The target was an outer membrane protein containing a beta-barrel domain, with this sequence: MKTLVALLALLFFQFSFGQAYSGKGDVKFQVGANFQNNGTGIMGSLDFGLGENISVGVASAYLLGVEKVRDLEGNETPFAKFDDRFDLKARFNANLGNVINVDENFDIYPGLYASLKNFGGHLGARYFFTSGFGVFTEVSVPISKYNTDSLTPAEKLHNQVSVNVGASFNI

The starting design was a 70-residue minibinder: SKENIVARKFTTAFITFAIRSEYDSYDDALDDFRDDLDDIADELRDDPRFQRNFERFMDVFLDILRDARQ

Predicted structure:
């Protein structure tokens, strides 16, 4: 709640000439924080516009803030291994900002992804203050997990709802 | 372009923060991150609109990160 409210406060910034999605040839680089249950970390994404309302790309995240457990020698180690903390997605987006026709600076992009761990969907929003700089938020929800067994807490990482927030750059 | 330079520097600073937050005090890592972001903002002095919007973004982003510690 507080994170969403803080992101919405960014929308009080003044009018700008930014363009959140410019169609074919658009390239968006994004970097931000990933938040999910029992894990926080970093994420990056790169999306390429293929048409007026379609983009494709990749996204990756790695969770650094995971709970640590103490072993028999007193050493602290993460409860989750690299393979649990890391994910990589290929994704497809519908860029709906110009269909909604609210503002050139704004894009909303629902989409689908296939990752190392699941097939799912996401809903993202971008707001650009200038032609090349803006902010974004995304919510991702798994639809079908490749591992159908009961998941351990570590295996739930990147197999659950997550939120990304950060900076978006038109490169 | 200036946006590409900022993208590179912000990404580097954020990754550095993420690593430091695992090995150092979270509050110390945030303070260092703020210092890195201030340096980026100073490089934008010749584009005041970009500078102002980046500074507003960094303030909100740092608040989000501070609240996430809790």
């Amino acid at each position: 709640m507080k994170t969403l409210v803080a992101l919405l406060a960014l929308l009080f910034f003044q009018f700008s000439f930014g363009q959140a999605y410019s169609g074919k040839g658009d390239v968006k680089f994004q970097v931000g924080a990933n938040f999910q249950n029992n894990g926080t970390g970093i994420m990056g994404s790169l999306d390429f516009g293929l048409g007026e309302n379609i983009s494709v790309g990749v996204a990756s995240a790695y969770l650094l803030g995971v709970e640590k457990v103490r072993d028999l020698e007193g050493n602290e180690t993460p409860f989750a291994k690299f393979d649990d903390r890391f994910d990589l997605k290929a994704r497809f987006n519908a860029n709906l900002g110009n269909v909604i026709n609210v503002d050139e600076n704004f894009d909303i992009y629902p989409g689908l992804y296939a990752s190392l761990k699941n097939f799912g969907g996401h809903l993202g929003a971008r707001y650009f203050f200038t032609s090349g700089f803006g902010v974004f938020t995304e919510v991702s929800v798994p639809i079908s997990k490749y591992n159908t067994d009961s998941l351990t807490p570590a295996e739930k990482l990147h197999n659950q709802v997550s939120v990304n927030v950060g900076a978006s750059f038109n490169i | 372009s200036k946006e590409n330079i900022v993208a590179r520097k912000f990404t580097t600073a954020f990754i550095t923060f993420a690593i430091r937050s695992e090995y150092d005090s979270y509050d110390d890592a945030l303070d260092d991150f703020r210092d890195d972001l201030d340096d980026i903002a100073d490089e934008l002095r010749d584009d005041p609109r970009f500078q102002r919007n980046f500074e507003r973004f960094m303030d909100v982003f740092l608040d989000i990160l501070r609240d996430a510690r809790q």

The site lay mainly on the target's beta strands, where greasy side chains such as Val31, Phe35, Phe133 and Phe169 mixed with small residues such as Gly32, Ala33, Gly166 and Ala167. The binder faced it with helices 1 and 3. All structures were computed, and every effect came from comparing predicted interfaces, with nothing measured.

## Variant 1: F14M/F61L

Binder Phe14 rested on target Gly32, Ala33 and Ile42, and binder Phe61 on target Ala33, Val165 and Gly166. With F14M/F61L, the binder was predicted to bind far less avidly. No reliable pose emerged. Removing both rings may have left this flat patch poorly covered.

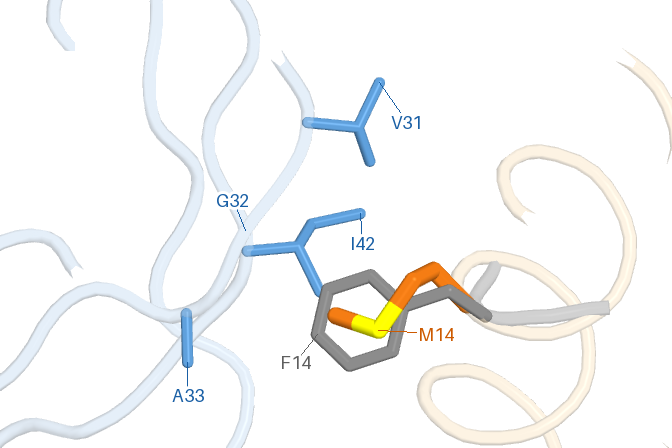
F14M near target Val31, Gly32, Ala33 and Ile42, with the old side chain gray, the new one orange and target residues blue. Only one of the repeated predictions is pictured each time, with dashes for its possible hydrogen bonds; the text goes by what most predictions agree on, which may be fewer bonds.

## Variant 2: F14M/F50R/R56Q

Besides Phe14, this variant changed binder Phe50, which lay against target Phe133, and binder Arg56, which had no lasting contact. The predicted outcome was a large loss of binding. The binder found no convincing placement. Trading an aromatic contact for a charge could have hurt, but F14M was also a suspect.

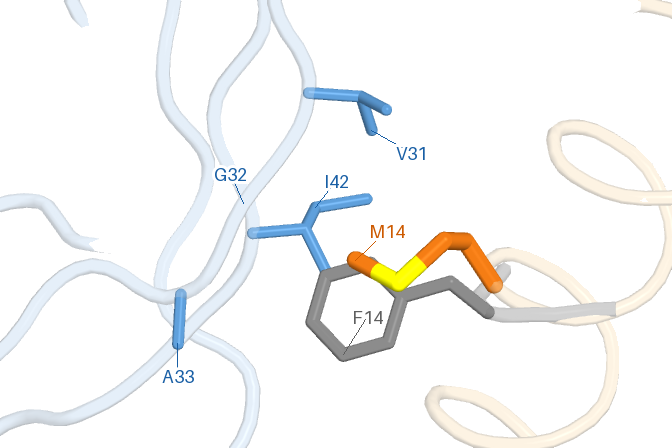
F14M, overlaid on the earlier pose, near target Val31, Gly32, Ala33 and Ile42.

## Variant 3: A7V/F57M

Binder Ala7 touched target Phe29 and Phe169, while binder Phe57 spanned target Phe133, Val135, Gly166 and Ala167. When modeled, A7V/F57M appeared to impair binding severely. The pose became uncertain. Valine may have crowded a tight spot, or methionine may have been a poor stand-in for a broad ring.

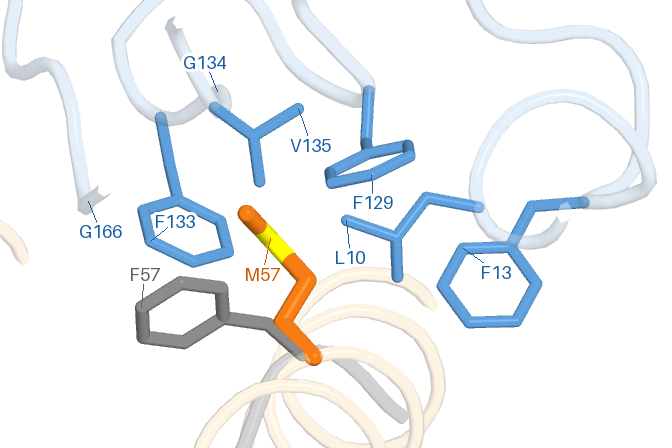
F57M, overlaid on the earlier pose, near target Phe129, Phe133, Val135 and Gly166.

## Variant 4: F50K/R56D

Binder Phe50 leaned on target Phe133, and binder Arg56 had no regular partner. Once F50K/R56D was introduced, the predicted interaction weakened. Lys50 touched target Thr130 instead of Phe133, and Asp56 stayed unengaged. Lost ring-to-ring packing was a plausible cause, though the charge reversal at 56 could have contributed.

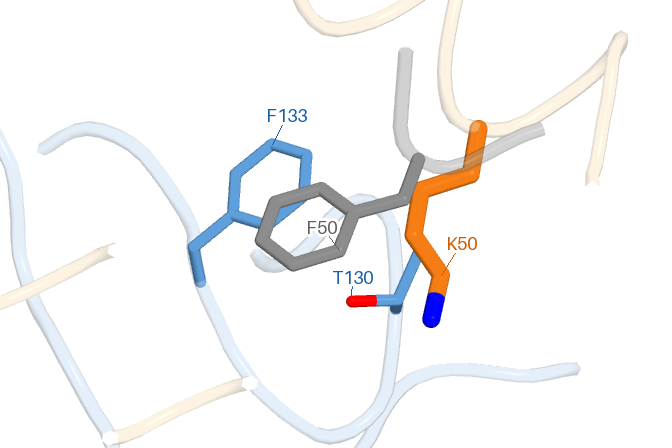
F50K near target Thr130 and Phe133.

## Variant 5: F10M/R56N

Binder Phe10 sat among target Val31, Ala167 and Phe169, whereas binder Arg56 held nothing steadily. When F10M/R56N was put into the binder, predicted affinity fell sharply. No dependable pose remained. Suspicion fell on F10M, since it altered a contact residue.

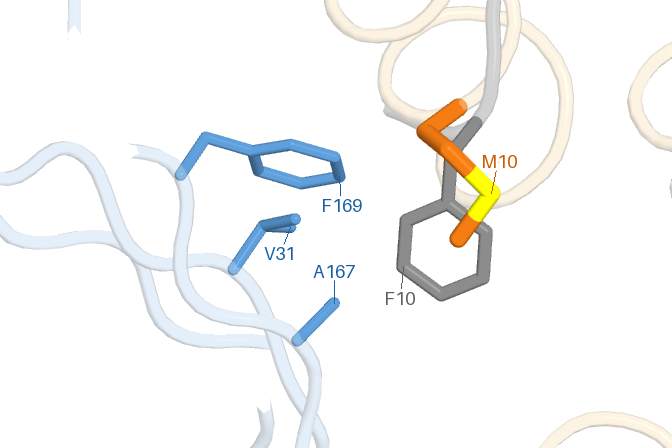
F10M, overlaid on the earlier pose, near target Val31, Ala167 and Phe169.

## Variant 6: E3P/N53H

Binder Glu3 touched target Gly132, and binder Asn53 touched target Phe129. With E3P/N53H, the binder was expected to bind more avidly, and this became the running best. Both new residues kept the same partners, so the contacts did not explain the gain. Proline can suit the start of a helix, and histidine might have packed better against phenylalanine.

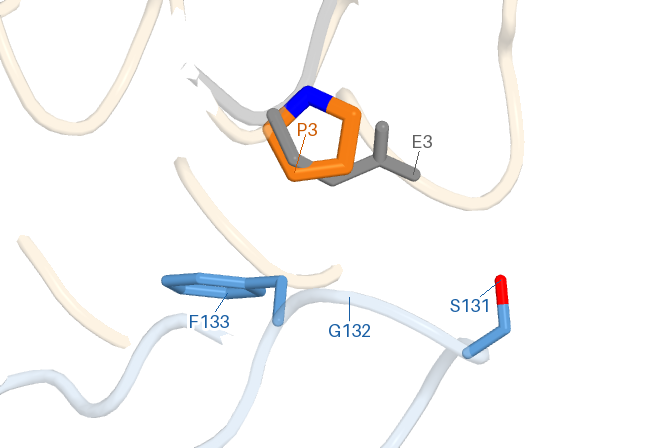
E3P near target Ser131, Gly132 and Phe133.

## Variant 7: F10M

This time only binder Phe10 changed, the ring lying on target Val31, Ala167 and Phe169. The computed outcome was a steep loss of binding, with no trustworthy pose. This substitution was therefore damaging by itself. Methionine is hydrophobic too, so the position probably needed the ring's breadth and rigidity.

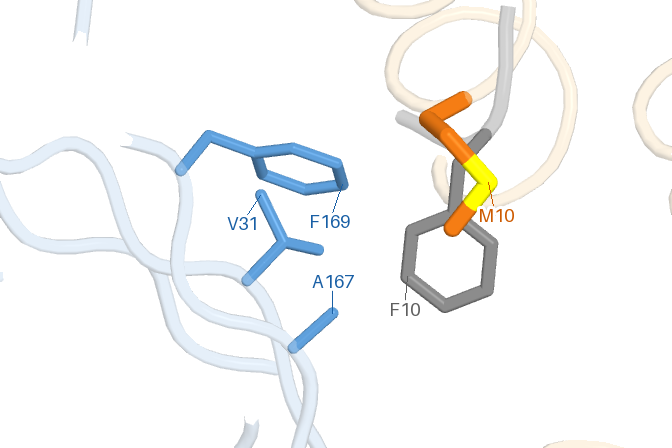
F10M, overlaid on the earlier pose, beside target Val31, Ala167 and Phe169.

## Variant 8: A7L/F57P

In the running best, binder Ala7 touched target Phe169, and binder Phe57 covered target Phe133, Val135, Gly166 and Ala167. In the model, A7L/F57P appeared to impair binding greatly. The binder could not be placed reliably. Proline removed the ring and likely disrupted helix 3, while leucine may have been too bulky at 7.

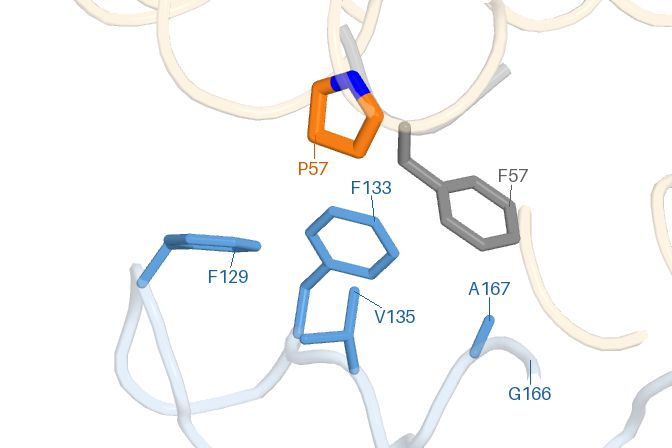
F57P, overlaid on the earlier pose, near target Phe133, Val135, Gly166 and Ala167.

## Variant 9: F14L/D63Q

Binder Phe14 now lay over target Val31, Gly32, Ala33 and Ile42, and binder Asp63 had no steady partner. Once F14L/D63Q was introduced, the predicted interaction strengthened, and both substitutions were carried forward. Leu14 kept those contacts except Ala33, and Gln63 remained free. Position 14 evidently did not require a ring, although the gain could have come from either leucine's fit or the lost charge.

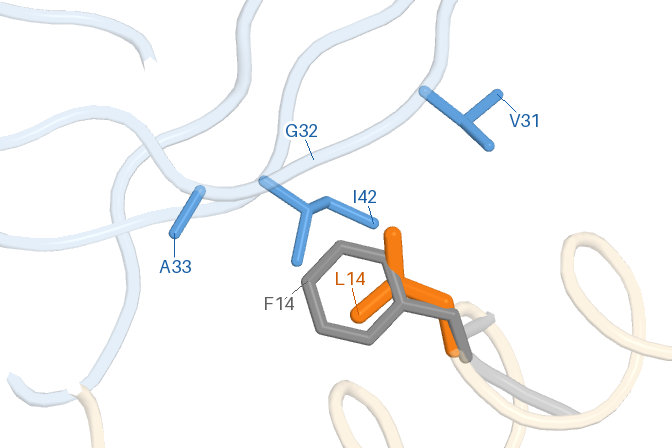
F14L near target Val31, Gly32, Ala33 and Ile42.

## Variant 10: R49V/E55L/R69G

None of binder Arg49, Glu55 and Arg69 contacted the target consistently. When R49V/E55L/R69G was put in, predicted affinity rose, giving a new running best. Val49 only grazed target Thr130, and the other two stayed unengaged. Elsewhere, binder Asn4 reached target Ile171 and binder His53 reached target Phe133. Shedding charges near a greasy surface may have helped indirectly.

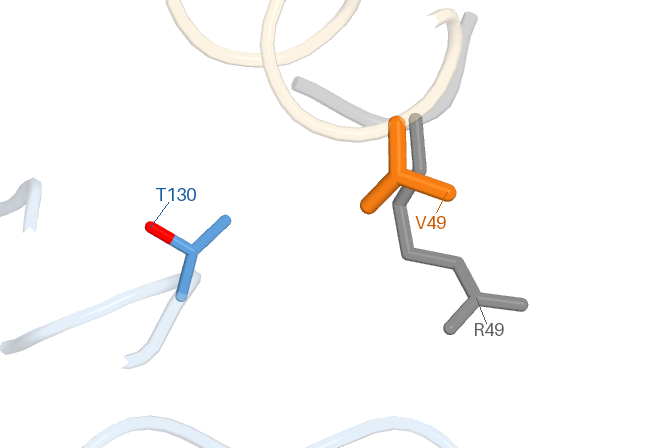
R49V near target Thr130.

## Variant 11: V6E/L14I/F54Y

Binder Val6 touched target Phe169, binder Leu14 met target Val31, Gly32 and Ile42, and binder Phe54 met target Phe133. With V6E/L14I/F54Y, the binder was predicted to bind much less avidly. No clear pose survived. A charge beside Phe169, isoleucine's branching near the backbone or tyrosine's hydroxyl could each have been responsible.

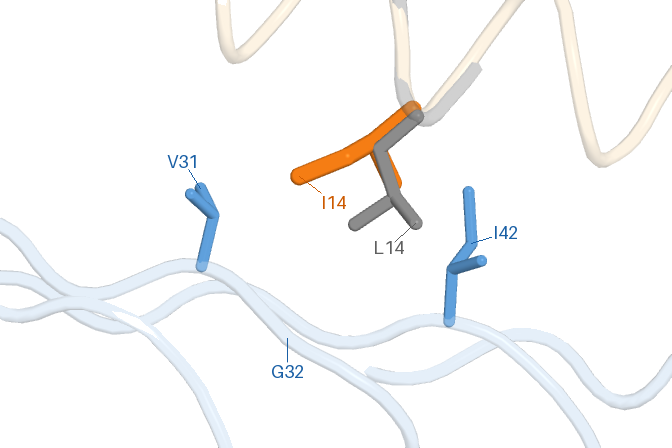
L14I, overlaid on the earlier pose, near target Val31, Gly32 and Ile42.

## Variant 12: N4F/F57Y

Binder Asn4 touched target Ile171, and binder Phe57 still covered target Phe133, Val135, Gly166 and Ala167. The predicted outcome was a major loss of binding. The placement was again unreliable. Tyrosine may have buried a hydroxyl without a partner, but the added bulk at 4 could not be excluded.

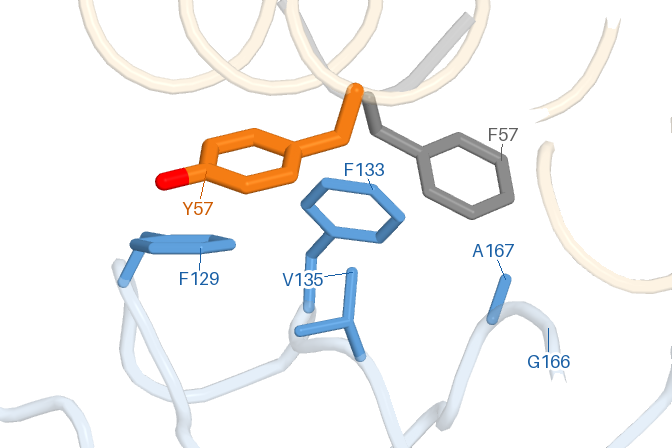
F57Y near target Phe129, Phe133, Val135, Gly166 and Ala167.

## Variant 13: T11V/F61Y

Binder Thr11 touched target Phe29 and Val31, and binder Phe61 lay on target Gly32, Ala33, Val165 and Gly166. As modeled, T11V/F61Y appeared to impair binding badly.

Tyr61 hydrogen-bonded to the backbone of target Gly32 but left Val165 and Gly166, while Val11 kept only Phe29. The binder shifted. Its Ala68 reached target Thr40, but its Phe10, Leu14 and Ala18 lost target Ala167, Gly32 and Ile42, respectively. The new hydrogen bond apparently did not repay the disturbed packing.

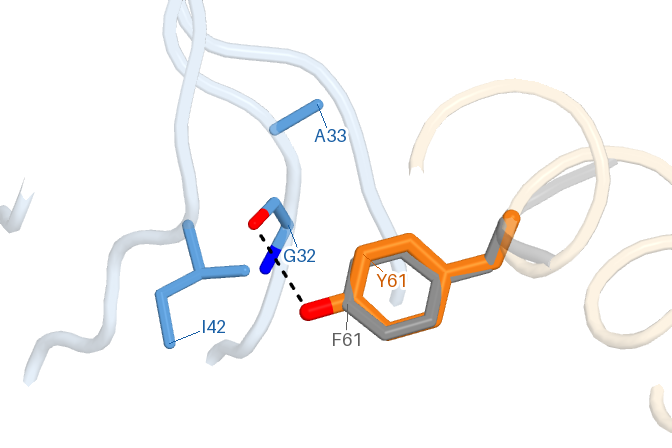
F61Y near target Gly32, Ala33 and Ile42, with the old binder overlaid on the new pose.

## Variant 14: A18V/F57L

Binder Ala18 touched target Ile42 and Leu64, and binder Phe57 stretched from target Phe133 and Val135 to Gly166 and Ala167. Once A18V/F57L was introduced, the predicted interaction weakened.

Leu57 no longer reached Gly166 or Ala167, and Val18 exchanged Ile42 for target Tyr62. Binder Ile64 and Ala68 gained contacts, but binder Phe10 lost target Ala167, and binder Thr11 and Leu14 lost target Val31. Leucine was perhaps too small to bridge the strands, or valine may have propped up helix 1.

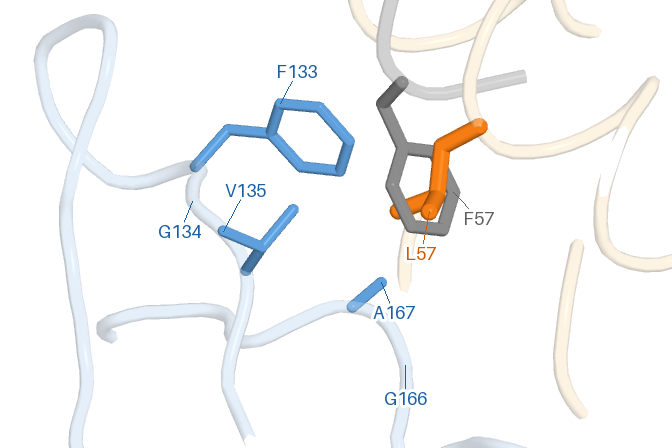
F57L near target Phe133, Val135, Gly166 and Ala167.

## Variant 15: I64L

Binder Ile64 rested against target Phe35 and Val165. When I64L was put into the binder, predicted affinity rose, and this became the running best.

The leucine kept both partners. Binder Phe17 gained target Leu64 and binder Ala68 gained target Thr40, while binder Asn4, Phe10 and His53 lost target Ile171, Phe169 and Phe133, respectively. With size unchanged, the benefit probably came from leucine's shape or its greater preference for helices.

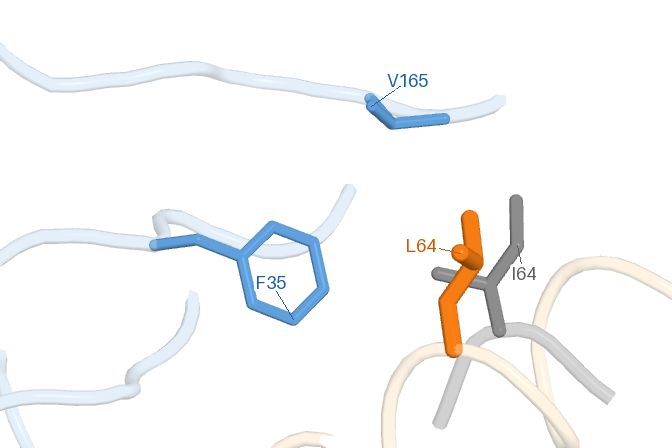
I64L near target Phe35 and Val165.

## Variant 16: N4Y/T11A/L64F

Binder Asn4 brushed target Asn170 and Ile171, binder Thr11 met target Phe29 and Val31, and binder Leu64 met target Phe35 and Val165. With N4Y/T11A/L64F, the binder was expected to bind far less avidly.

Tyr4 touched Ile171, Ala11 lost Val31, and Phe64 kept Phe35 but swapped Val165 for target Ala33 and Gly41. The binder moved. Its Val49 and His53 gained contacts, but its Phe10, Leu14 and Phe17 lost target Ala167, Gly32 and Leu64, respectively. Extra bulk at 4 or 64, or reduced coverage at 11, may have unseated helix 1.

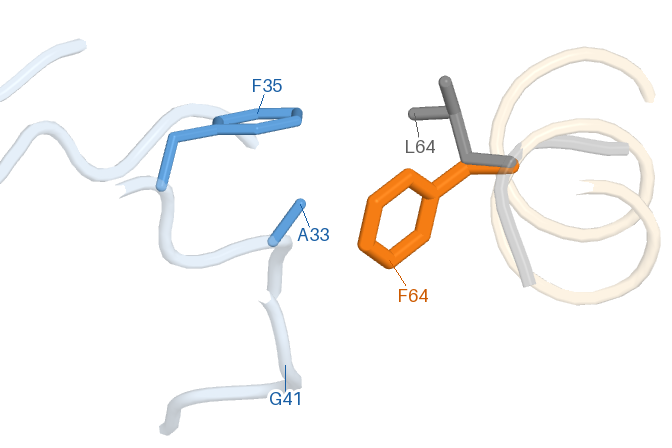
L64F near target Ala33, Phe35 and Gly41, with the old binder overlaid on the new pose.

## What the target wanted

Variant 15 was the overall best, carrying E3P/F14L/R49V/N53H/E55L/D63Q/I64L/R69G. It had a confidently modeled interface and was predicted to bind far better than the starting design.

Its sequence was: SKPNIVARKFTTALITFAIRSEYDSYDDALDDFRDDLDDIADELRDDPVFQRHFLRFMDVFLQLLRDAGQ

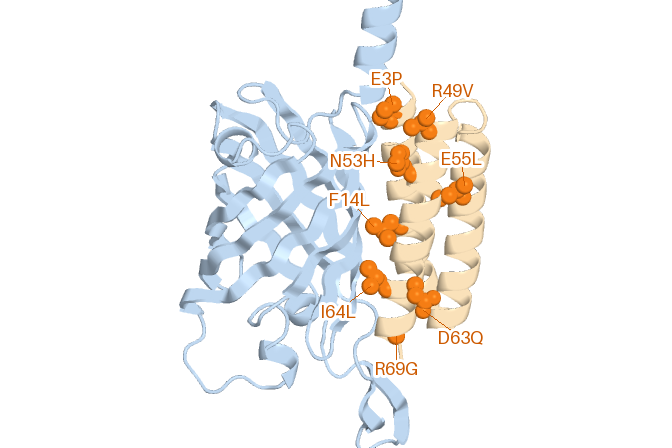
The final complex, with the target pale blue, the binder pale orange and side chains that differ from the start as orange spheres.

The predictions favored broad nonpolar packing. Binder Phe10, Phe57 and Phe61 covered the strands around target Val31, Gly32, Ala33, Gly166 and Ala167, where small residues left room for rings. Binder Phe50 and Phe54 leaned on target Phe133. Leucine suited binder position 14, by target Ile42, and position 64, by target Phe35. At the edge, binder Glu22 formed a salt bridge with target Arg85, though no substitution tested it.

The predictions also favored small residues at binder positions 7 and 18, threonine at 11, and fewer charges around the interface. They argued against methionine at 10 or 14, tyrosine at 54, 57 or 61, smaller residues at 57, charges at 6 or 50, and rings at 4 or 64. Only the preferences for phenylalanine over methionine at 10 and leucine over isoleucine at 64 were isolated, and the rest were inferred from combined substitutions.